# Reading a nanobody interface with a heme-binding protein

The target was a heme-binding protein from Pseudomonadota: MSSKPVLTLDDARRIAAAAETEAQANGWKVTIAVADDGGHLLYLQRTHDTKFGSVETAIMKAHAAVAFQYATKDSETAVQTGRLIHLALPGVIPAEGGVPLLRDGVVIGGLGISGVRATQDGQIAAAGAAAL

The starting nanobody, numbered sequentially rather than by an antibody scheme, was: EVQLVESGGGLVQPGGSLRLSCAASGFTDGISSMSWVRQAPGKGLEWVATILVGVGITDYVDSVKGRFTISRDNAKKSLYLQMNSLRAEDTAVYYCAANSLFARISRGNFDYRGQGTLVTVSS

Predicted structure:
């Protein structure tokens, strides 16, 4: 039996605040989703004027990052370079903006950003992950 | 064939610095994460640091935070570990480890591990 750190709601709020700061600094409006180590939603925020289609997308990016233990950019790159099987794998989101949250060398949660271009979602995700 | 080749180990005084390199080749699915792990004489394997290759997110074991920096040159597919303020406790064989896409991010079980490079921190 092994153990790992547990992502708390306070952790999720700190991550989301850092992501929100980065988004605000650029005038970007996004949904921010934080998932626990089981891939289940722990925290969600959206500014009221962010397109609501970004809600499920951000949640799915956070989930995929935990479920597959990769940044969703990796799957986007795989598709762009011809590995089209990623379009068919259940739960894969081949769009930048989802990143695993790491502590002590293990995935303890996921962060998903949606609402602007994929590279901008990714920039926000990196800023949020850095606050863990 | 997947190959990981470490270099840059050697003897250094406490407080000194070393930079380790790891060349990676032969991956069919690309590399999603790379790590440094180390094994001190007579001890088990200790995870040191990980980088998520595509996004550059890093994580470190607490004992090296602020002293070690993991980085990667994407064009050369090379992994680095800059080790500053070295202590006797850092003496170990350092291994480069990697996982392909969809591999589990891990502290102990990696798809691939190199043969290691020895770092000795001694007066």
């Amino acid at each position: 039996m092994s153990s790992k750190p547990v992502l708390t709601l306070d952790d999720a709020r700190r991550i989301a605040a850092a992501a929100e700061t980065e988004a605000q600094a650029n005038g970007w409006k996004v949904t921010i989703a934080v998932a626990d180590d089981g891939g289940h939603l722990l925290y969600l925020q959206r500014t009221h004027d962010t397109k609501f289609g970004s809600v499920e997308t951000a949640i799915m990016k956070a989930h995929a990052a935990v479920a597959f233990q990769y940044a969703t950019k990796d799957s986007e790159t795989a598709v762009q370079t011809g590995r089209l099987i990623h379009l068919a794998l259940p739960g894969v989101i081949p769009a930048e903006g989802g990143v695993p949250l790491l502590r002590d060398g293990v995935v303890i949660g996921g962060l998903g950003i949606s609402g602007v271009r994929a590279t901008q979602d990714g920039q926000i995700a990196a800023a949020g992950a850095a606050a863990l | 064939e997947v190959q990981l080749v470490e270099s840059g180990g050697g003897l250094v005084q406490p407080g000194g610095s070393l930079r380790l390199s790891c060349a990676a080749s032969g991956f069919t699915d690309g590399i999603s994460s790379m790590s440094w792990v180390r094994q001190a004489p007579g001890k088990g394997l200790e995870w040191v640091a990980t980088i998520l290759v595509g996004v550059g997110i890093t994580d470190y074991v607490d004992s090296v935070k602020g002293r070690f920096t993991i980085s990667r040159d994407n064009a050369k597919k090379s992994l680095y570990l800059q080790m500053n303020s070295l202590r006797a406790e850092d003496t170990a064989v350092y291994y480069c480890a990697a996982n392909s896409l969809f591999a589990r991010i891990s502290r102990g079980n990696f798809d691939y591990r190199g043969q290691g490079t020895l770092v000795t921190v001694s007066s």

All structures and outcomes here were computed, and none was measured.

## CDR3 and CDR2 at the target's helices and strands

Step 1 put isoleucine in place of the binder's Phe102, in CDR3, and was computed to be strongly unfavorable. Phenylalanine had rested against the target's Phe68, Tyr70, His86 and Leu89, whereas the variant could not be placed reliably. Isoleucine is also hydrophobic, but it branches next to the backbone, a shape that may have suited this loop poorly. The starting design remained the current lead.

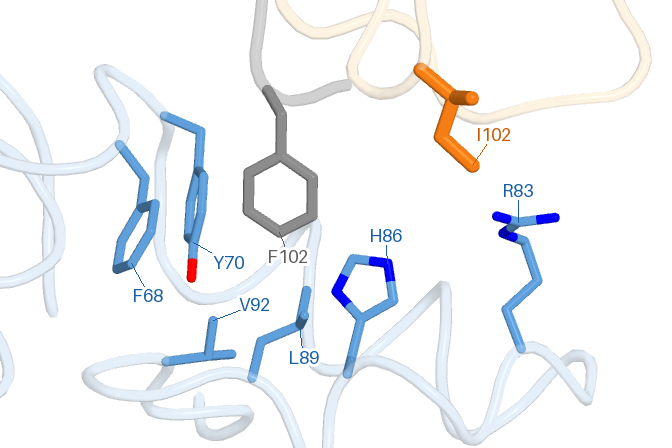
Isoleucine (orange) in place of Phe102 (gray), laid onto the earlier pose, with target residues in blue, including Phe68, Tyr70 and His86. These views use one predicted model apiece and draw its polar contacts as dashes; the discussion ignores those that don't recur across predictions.

Step 2, tyrosine in place of Asp59 in CDR2, made the nanobody far more likely to bind, by the model. Aspartate had lain against target Leu102 and Arg103 and hydrogen-bonded to the backbone of Asp104 and Gly105. In a shifted pose, tyrosine bonded to the backbone of target Pro100 and met Leu101, Leu102 and Leu132. Covering these leucines with a ring while still making a hydrogen bond plausibly explained the gain. This variant became the current lead.

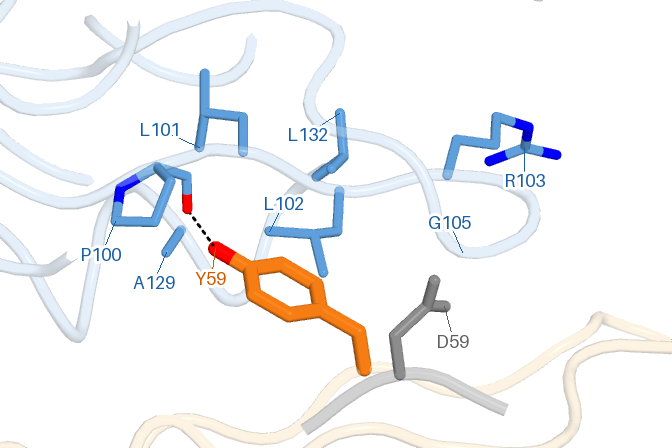
Tyrosine in place of Asp59, with target Pro100, Leu101, Leu102 and Leu132.

Step 3 combined glycine in place of Asp29 in CDR1 with threonine in place of Ile57 and asparagine in place of Tyr59 in CDR2. The set was computed to be very unfavorable and was dropped. No dependable pose emerged. Asp29 had only grazed target Arg83, but Ile57 had covered target Val99, Ala126 and Ala129. Smaller, more polar side chains at 57 and 59 probably matched this nonpolar surface poorly, though no change was isolated.

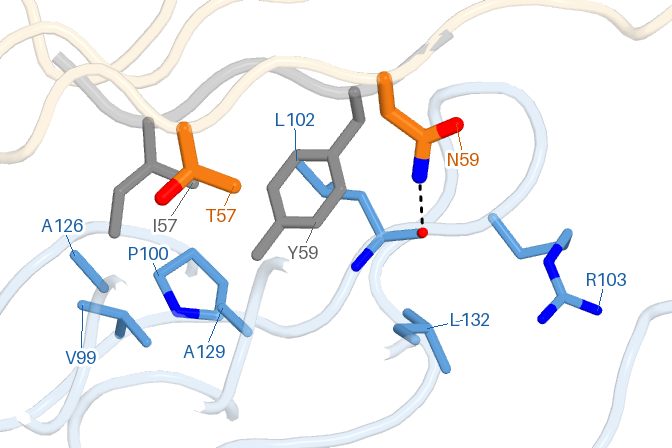
Asparagine in place of Tyr59 and threonine in place of Ile57, with target Val99, Pro100 and Leu102.

Step 4 placed arginine in place of the binder's Ser32, serine in place of Thr50 and leucine in place of Ile57. By the model, binding became much less likely, and the current lead stood. In CDR1, Arg32 turned a marginal contact into hydrogen bonds to the backbone of target Phe68 and Gln69. Ser50, lacking threonine's methyl group, nearly lost touch with target Leu102, while Leu57 kept isoleucine's partners. These contacts did not readily explain so large a loss.

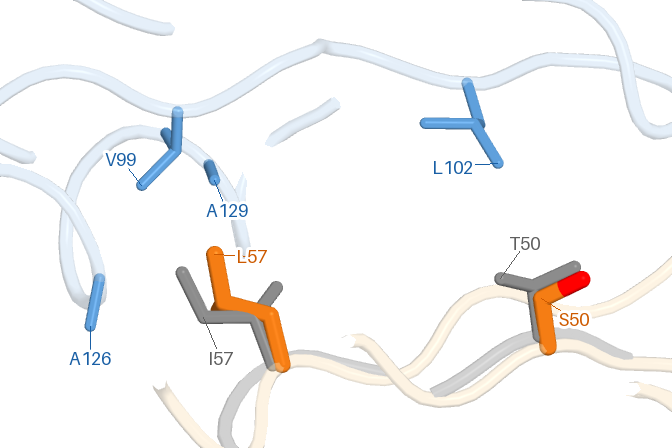
Leucine in place of Ile57 and serine in place of Thr50, with target Val99, Leu102, Ala126 and Ala129.

Step 5 brought serine in place of Gly54 in CDR2, with methionine in place of Leu101 and glycine in place of Phe102 in CDR3. It was computed to be favorable, and all three changes were carried forward. Gly54 had bonded through its backbone to target Lys73; serine lay against that lysine and hydrogen-bonded to target Asp74. Met101 kept leucine's contacts with target Tyr70 and Asp74 but not His86, and Gly102 gave up target His86 and Leu89.

The phenylalanine ring was therefore dispensable in this combination. A hydroxyl paired with a carboxylate, or a more flexible CDR3, may have helped, but the credit could not be divided.

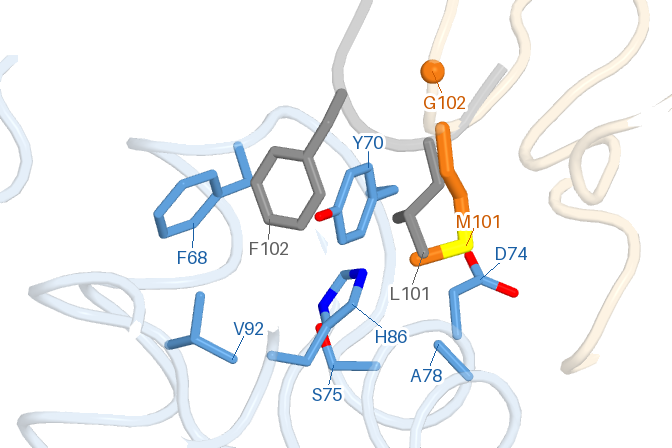
Methionine in place of Leu101 and glycine in place of Phe102, with target Tyr70, Asp74 and His86.

## CDR2 and the strand around target Leu102

Step 6 introduced alanine in place of the binder's Gly30, glutamate in place of Ser54 and lysine in place of Tyr59. The variant was less likely to bind, by the model, and was set aside. Position 30 made no lasting contact either way, and Glu54 hydrogen-bonded to target Thr77 instead of Asp74. Lys59 reached the backbone of target Ala129 and Leu132 but left Pro100, Leu101 and Leu102. Lost nonpolar contact, or an acid beside target Asp74, could have been responsible.

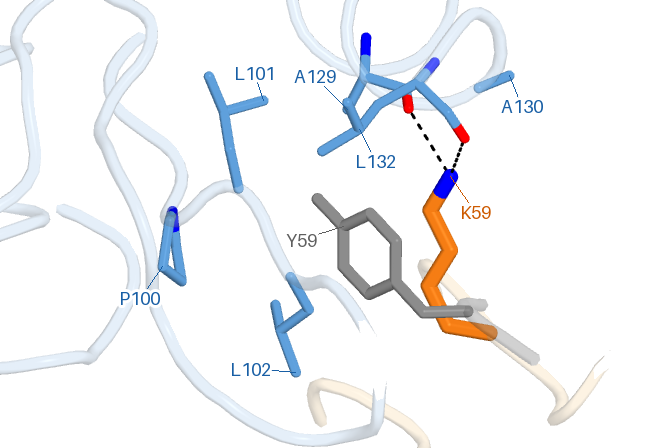
Lysine in place of Tyr59, with target Leu102, Ala129 and Leu132.

Step 7, phenylalanine in place of the binder's Leu52, was computed to be roughly neutral. Leucine had touched target Pro100, and the ring reached Leu102 as well, while binder Ser32 lost contact with target Tyr70. This nonpolar spot apparently accepted the larger side chain without rewarding it, and the current lead kept leucine.

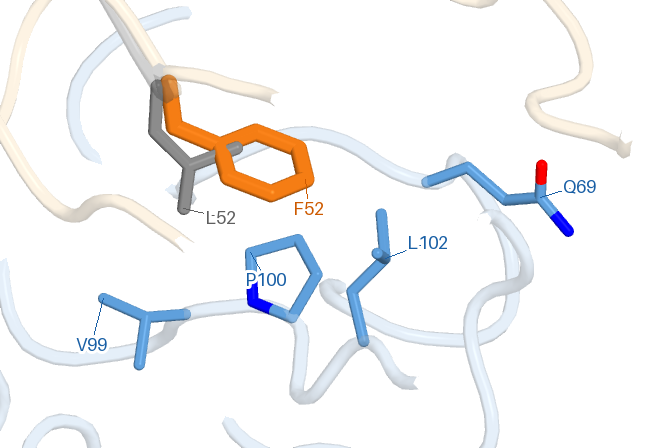
Phenylalanine in place of Leu52, with target Pro100 and Leu102.

Step 8 gave the binder glutamine in place of Ile57, glutamate in place of Tyr59 and glutamine in place of Met101. The model rated it far less likely to bind, so nothing was retained. The old side chains had covered target Val99, Leu102 and Tyr70, respectively, and the variant had no trustworthy placement. Polar groups are costly to pull out of water, which may have counted against them on these surfaces.

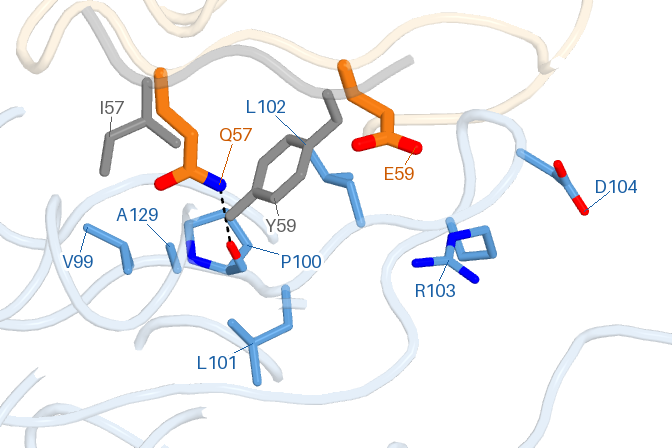
Glutamate in place of Tyr59 and glutamine in place of Ile57, with target Val99, Leu102 and Ala129.

In step 9, the binder received glutamate in place of Asp29, aspartate in place of Tyr59 and leucine in place of Met101. This was computed to be highly unfavorable and was not kept. The pose shifted, and Asp59 traded tyrosine's broad nonpolar contact for its earlier bonds to the backbone of target Asp104 and Gly105. Position 29 lost the salt bridge it had been making with target Arg83, and binder residue 101 exchanged target Tyr70 for Ala78. Any of these could have contributed.

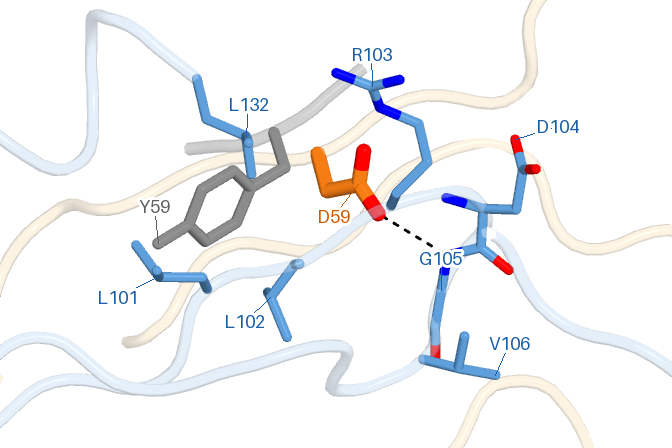
Aspartate in place of Tyr59, with target Leu102, Arg103, Asp104 and Gly105.

Step 10 tried isoleucine in place of the binder's Leu52, histidine in place of Tyr59 and tyrosine in place of Asn109. Binding was much less likely, by the model, leaving the current lead unchanged. Ile52 still met target Pro100, and position 109 in CDR3 lost only glancing contacts. His59 stayed against target Leu101 and Leu102 and bonded to the latter's backbone, but no longer reached Pro100, Ala129 or Leu132. Its smaller, more polar ring may have been part of the cost.

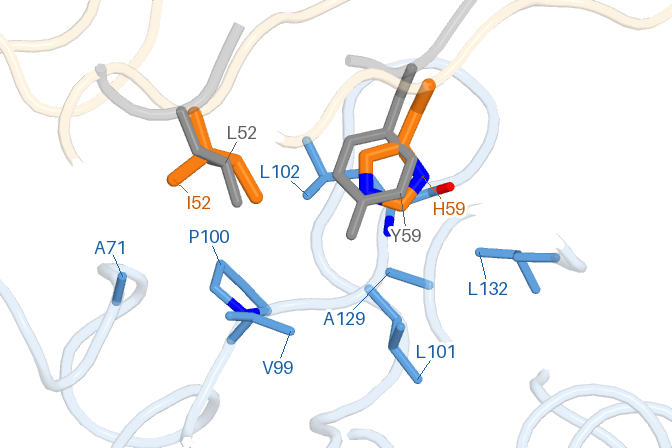
Histidine in place of Tyr59 and isoleucine in place of Leu52, with target Pro100, Leu101 and Leu102.

Step 11 joined aspartate in place of Tyr59 with two CDR3 changes, glycine in place of Arg104 and leucine in place of Gly108. The combination was computed to be favorable and became the current lead. As the pose shifted, Asp59 gave up tyrosine's bond to target Pro100 and bonded to the backbone of Arg103, Asp104 and Gly105; backbone amides are natural partners for a carboxylate. Binder Leu52 gained target Leu102, and binder Val55 gained target Val99.

Neither of the replaced CDR3 residues had held a steady contact. Gly104 only brushed target Phe68 and Gln69, and Leu108 found no lasting partner, so any benefit from them was probably indirect, perhaps through loop shape. Taken with steps 2 and 9, this suggested that the value of Asp59 depended on the rest of the binder.

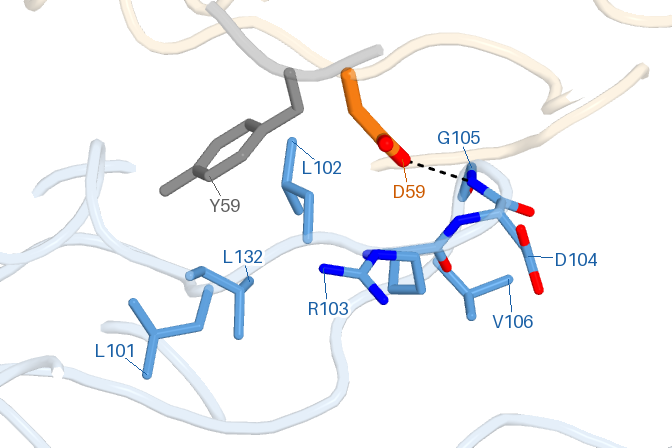
Aspartate in place of Tyr59, with target Arg103, Asp104 and Gly105.

## Around target Tyr70, Pro100 and the Asp104 loop

Step 12 put phenylalanine in place of the binder's Leu52, arginine in place of Ser54 and lysine in place of Met101. Computed to be strongly unfavorable, it was discarded. Ser54 had hydrogen-bonded to target Lys73 and Asp74, and Met101 had lain against target Tyr70 and Asp74; the new contacts could not be modelled with confidence. Phenylalanine had been tolerated in an earlier pose, so the positive charges introduced near target Lys73 were plausible, but unproven, causes.

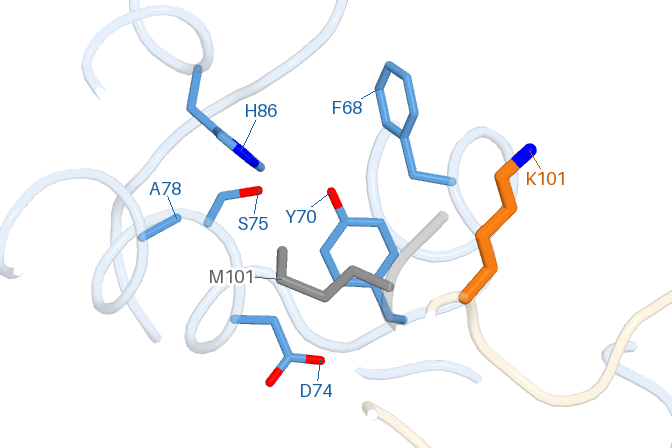
Lysine in place of Met101, with target Tyr70, Asp74 and His86.

Step 13 used methionine in place of the binder's Leu52, tyrosine in place of Met101 and methionine in place of Arg107. The result was far less likely to bind, by the model, and was not carried forward. Met52 added contacts with target Tyr70 and Ala71, and Tyr101 added target Ala78. Met107, however, lost arginine's hydrogen bond to the backbone of target Asp104 and its contact with Val106. That loss, or a poor fit of the other two side chains, may have outweighed the added contact.

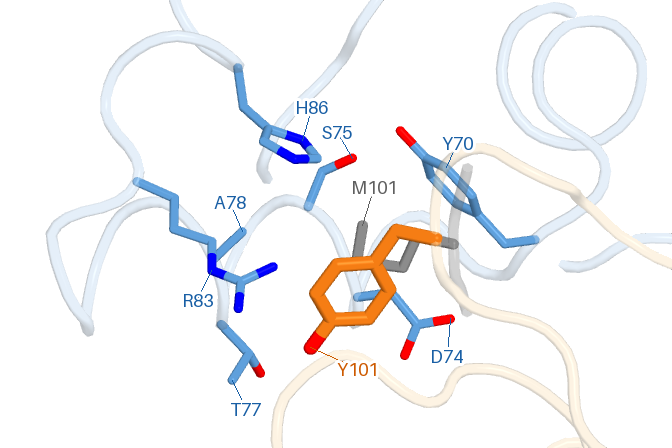
Tyrosine in place of Met101, with target Tyr70, Asp74 and Ala78.

Step 14, leucine in place of Arg107 in CDR3, was computed to be unfavorable, so arginine stayed. Leucine touched only target Gly105, giving up Val106 and the backbone bond to Asp104. Binder Asp59 also lost its bond to target Arg103. This single change suggested that the target's loop was better served by a long hydrogen-bond donor, perhaps helped by positive charge near the acidic Asp104.

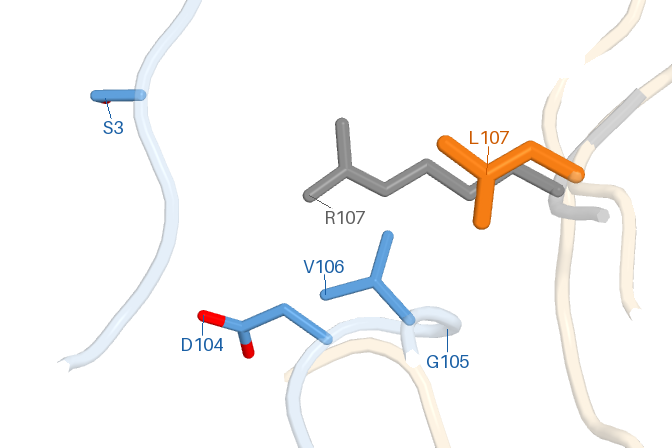
Leucine in place of Arg107, with target Asp104, Gly105 and Val106.

With proline in place of the binder's Met101, step 15 made binding less likely, by the model, and methionine was retained. Proline kept the contact with target Tyr70 but lost Asp74. Its compact ring probably lacked the reach to span both and may also have constrained CDR3.

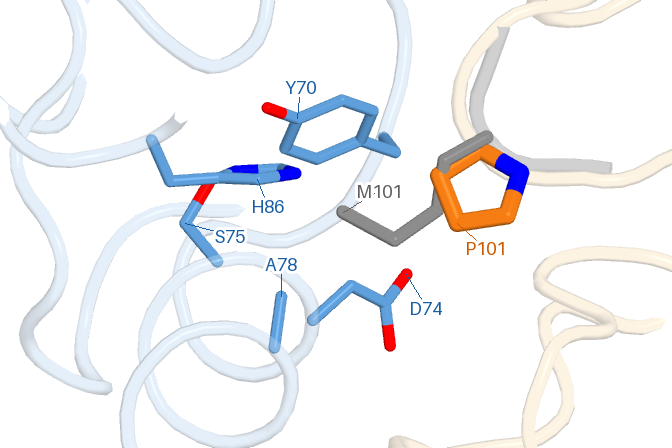
Proline in place of Met101, with target Tyr70 and Asp74.

Step 16 set tryptophan in place of the binder's Leu52 and was computed to be very unfavorable. Leucine had sat against target Pro100 and Leu102, whereas the variant yielded no reliable arrangement of the two proteins. The double ring was probably too bulky for a site that had earlier accepted phenylalanine. The current lead stood.

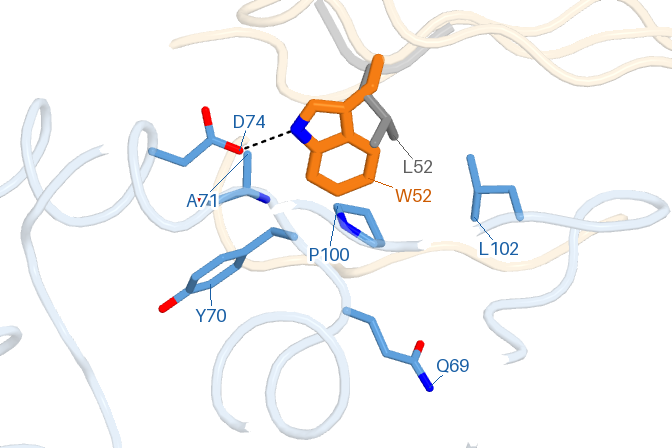
Tryptophan in place of Leu52, with target Tyr70, Ala71, Pro100 and Leu102.

## The interface as a whole

The best design overall came from step 11: EVQLVESGGGLVQPGGSLRLSCAASGFTDGISSMSWVRQAPGKGLEWVATILVSVGITDYVDSVKGRFTISRDNAKKSLYLQMNSLRAEDTAVYYCAANSMGAGISRLNFDYRGQGTLVTVSS

Relative to the start, it carried Ser54, Met101, Gly102, Gly104 and Leu108. By the model it was far more likely to bind, and its interface was predicted with confidence.

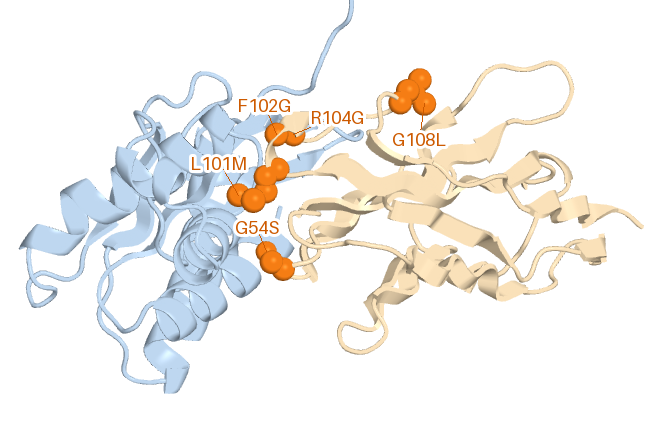
The final complex, with the target pale blue, the binder pale orange and side chains that differ from the start as orange spheres.

The predictions favored a nonpolar center, with binder Leu52, Val55, Ile57 and Ile105 covering target Val99, Pro100 and Leu102. Beside it, the best design offered target Lys73 and Asp74 a small hydrogen-bonding residue at 54, and target Tyr70 and Asp74 a flexible nonpolar one at 101, although these two arrived together with Gly102. Arginine was preferred at binder position 107, where it bonded to the target's loop. Position 59 had two useful options: tyrosine against the target's leucines, much the better when changed alone, or aspartate against the loop backbone in the company of binder Gly104 and Leu108.

Among single changes to the binder, the predictions argued against tryptophan at 52, proline at 101, isoleucine at 102 and leucine at 107. Less certainly, because they appeared only in combinations, they also disfavored polar residues at 57 and long charged ones at 54.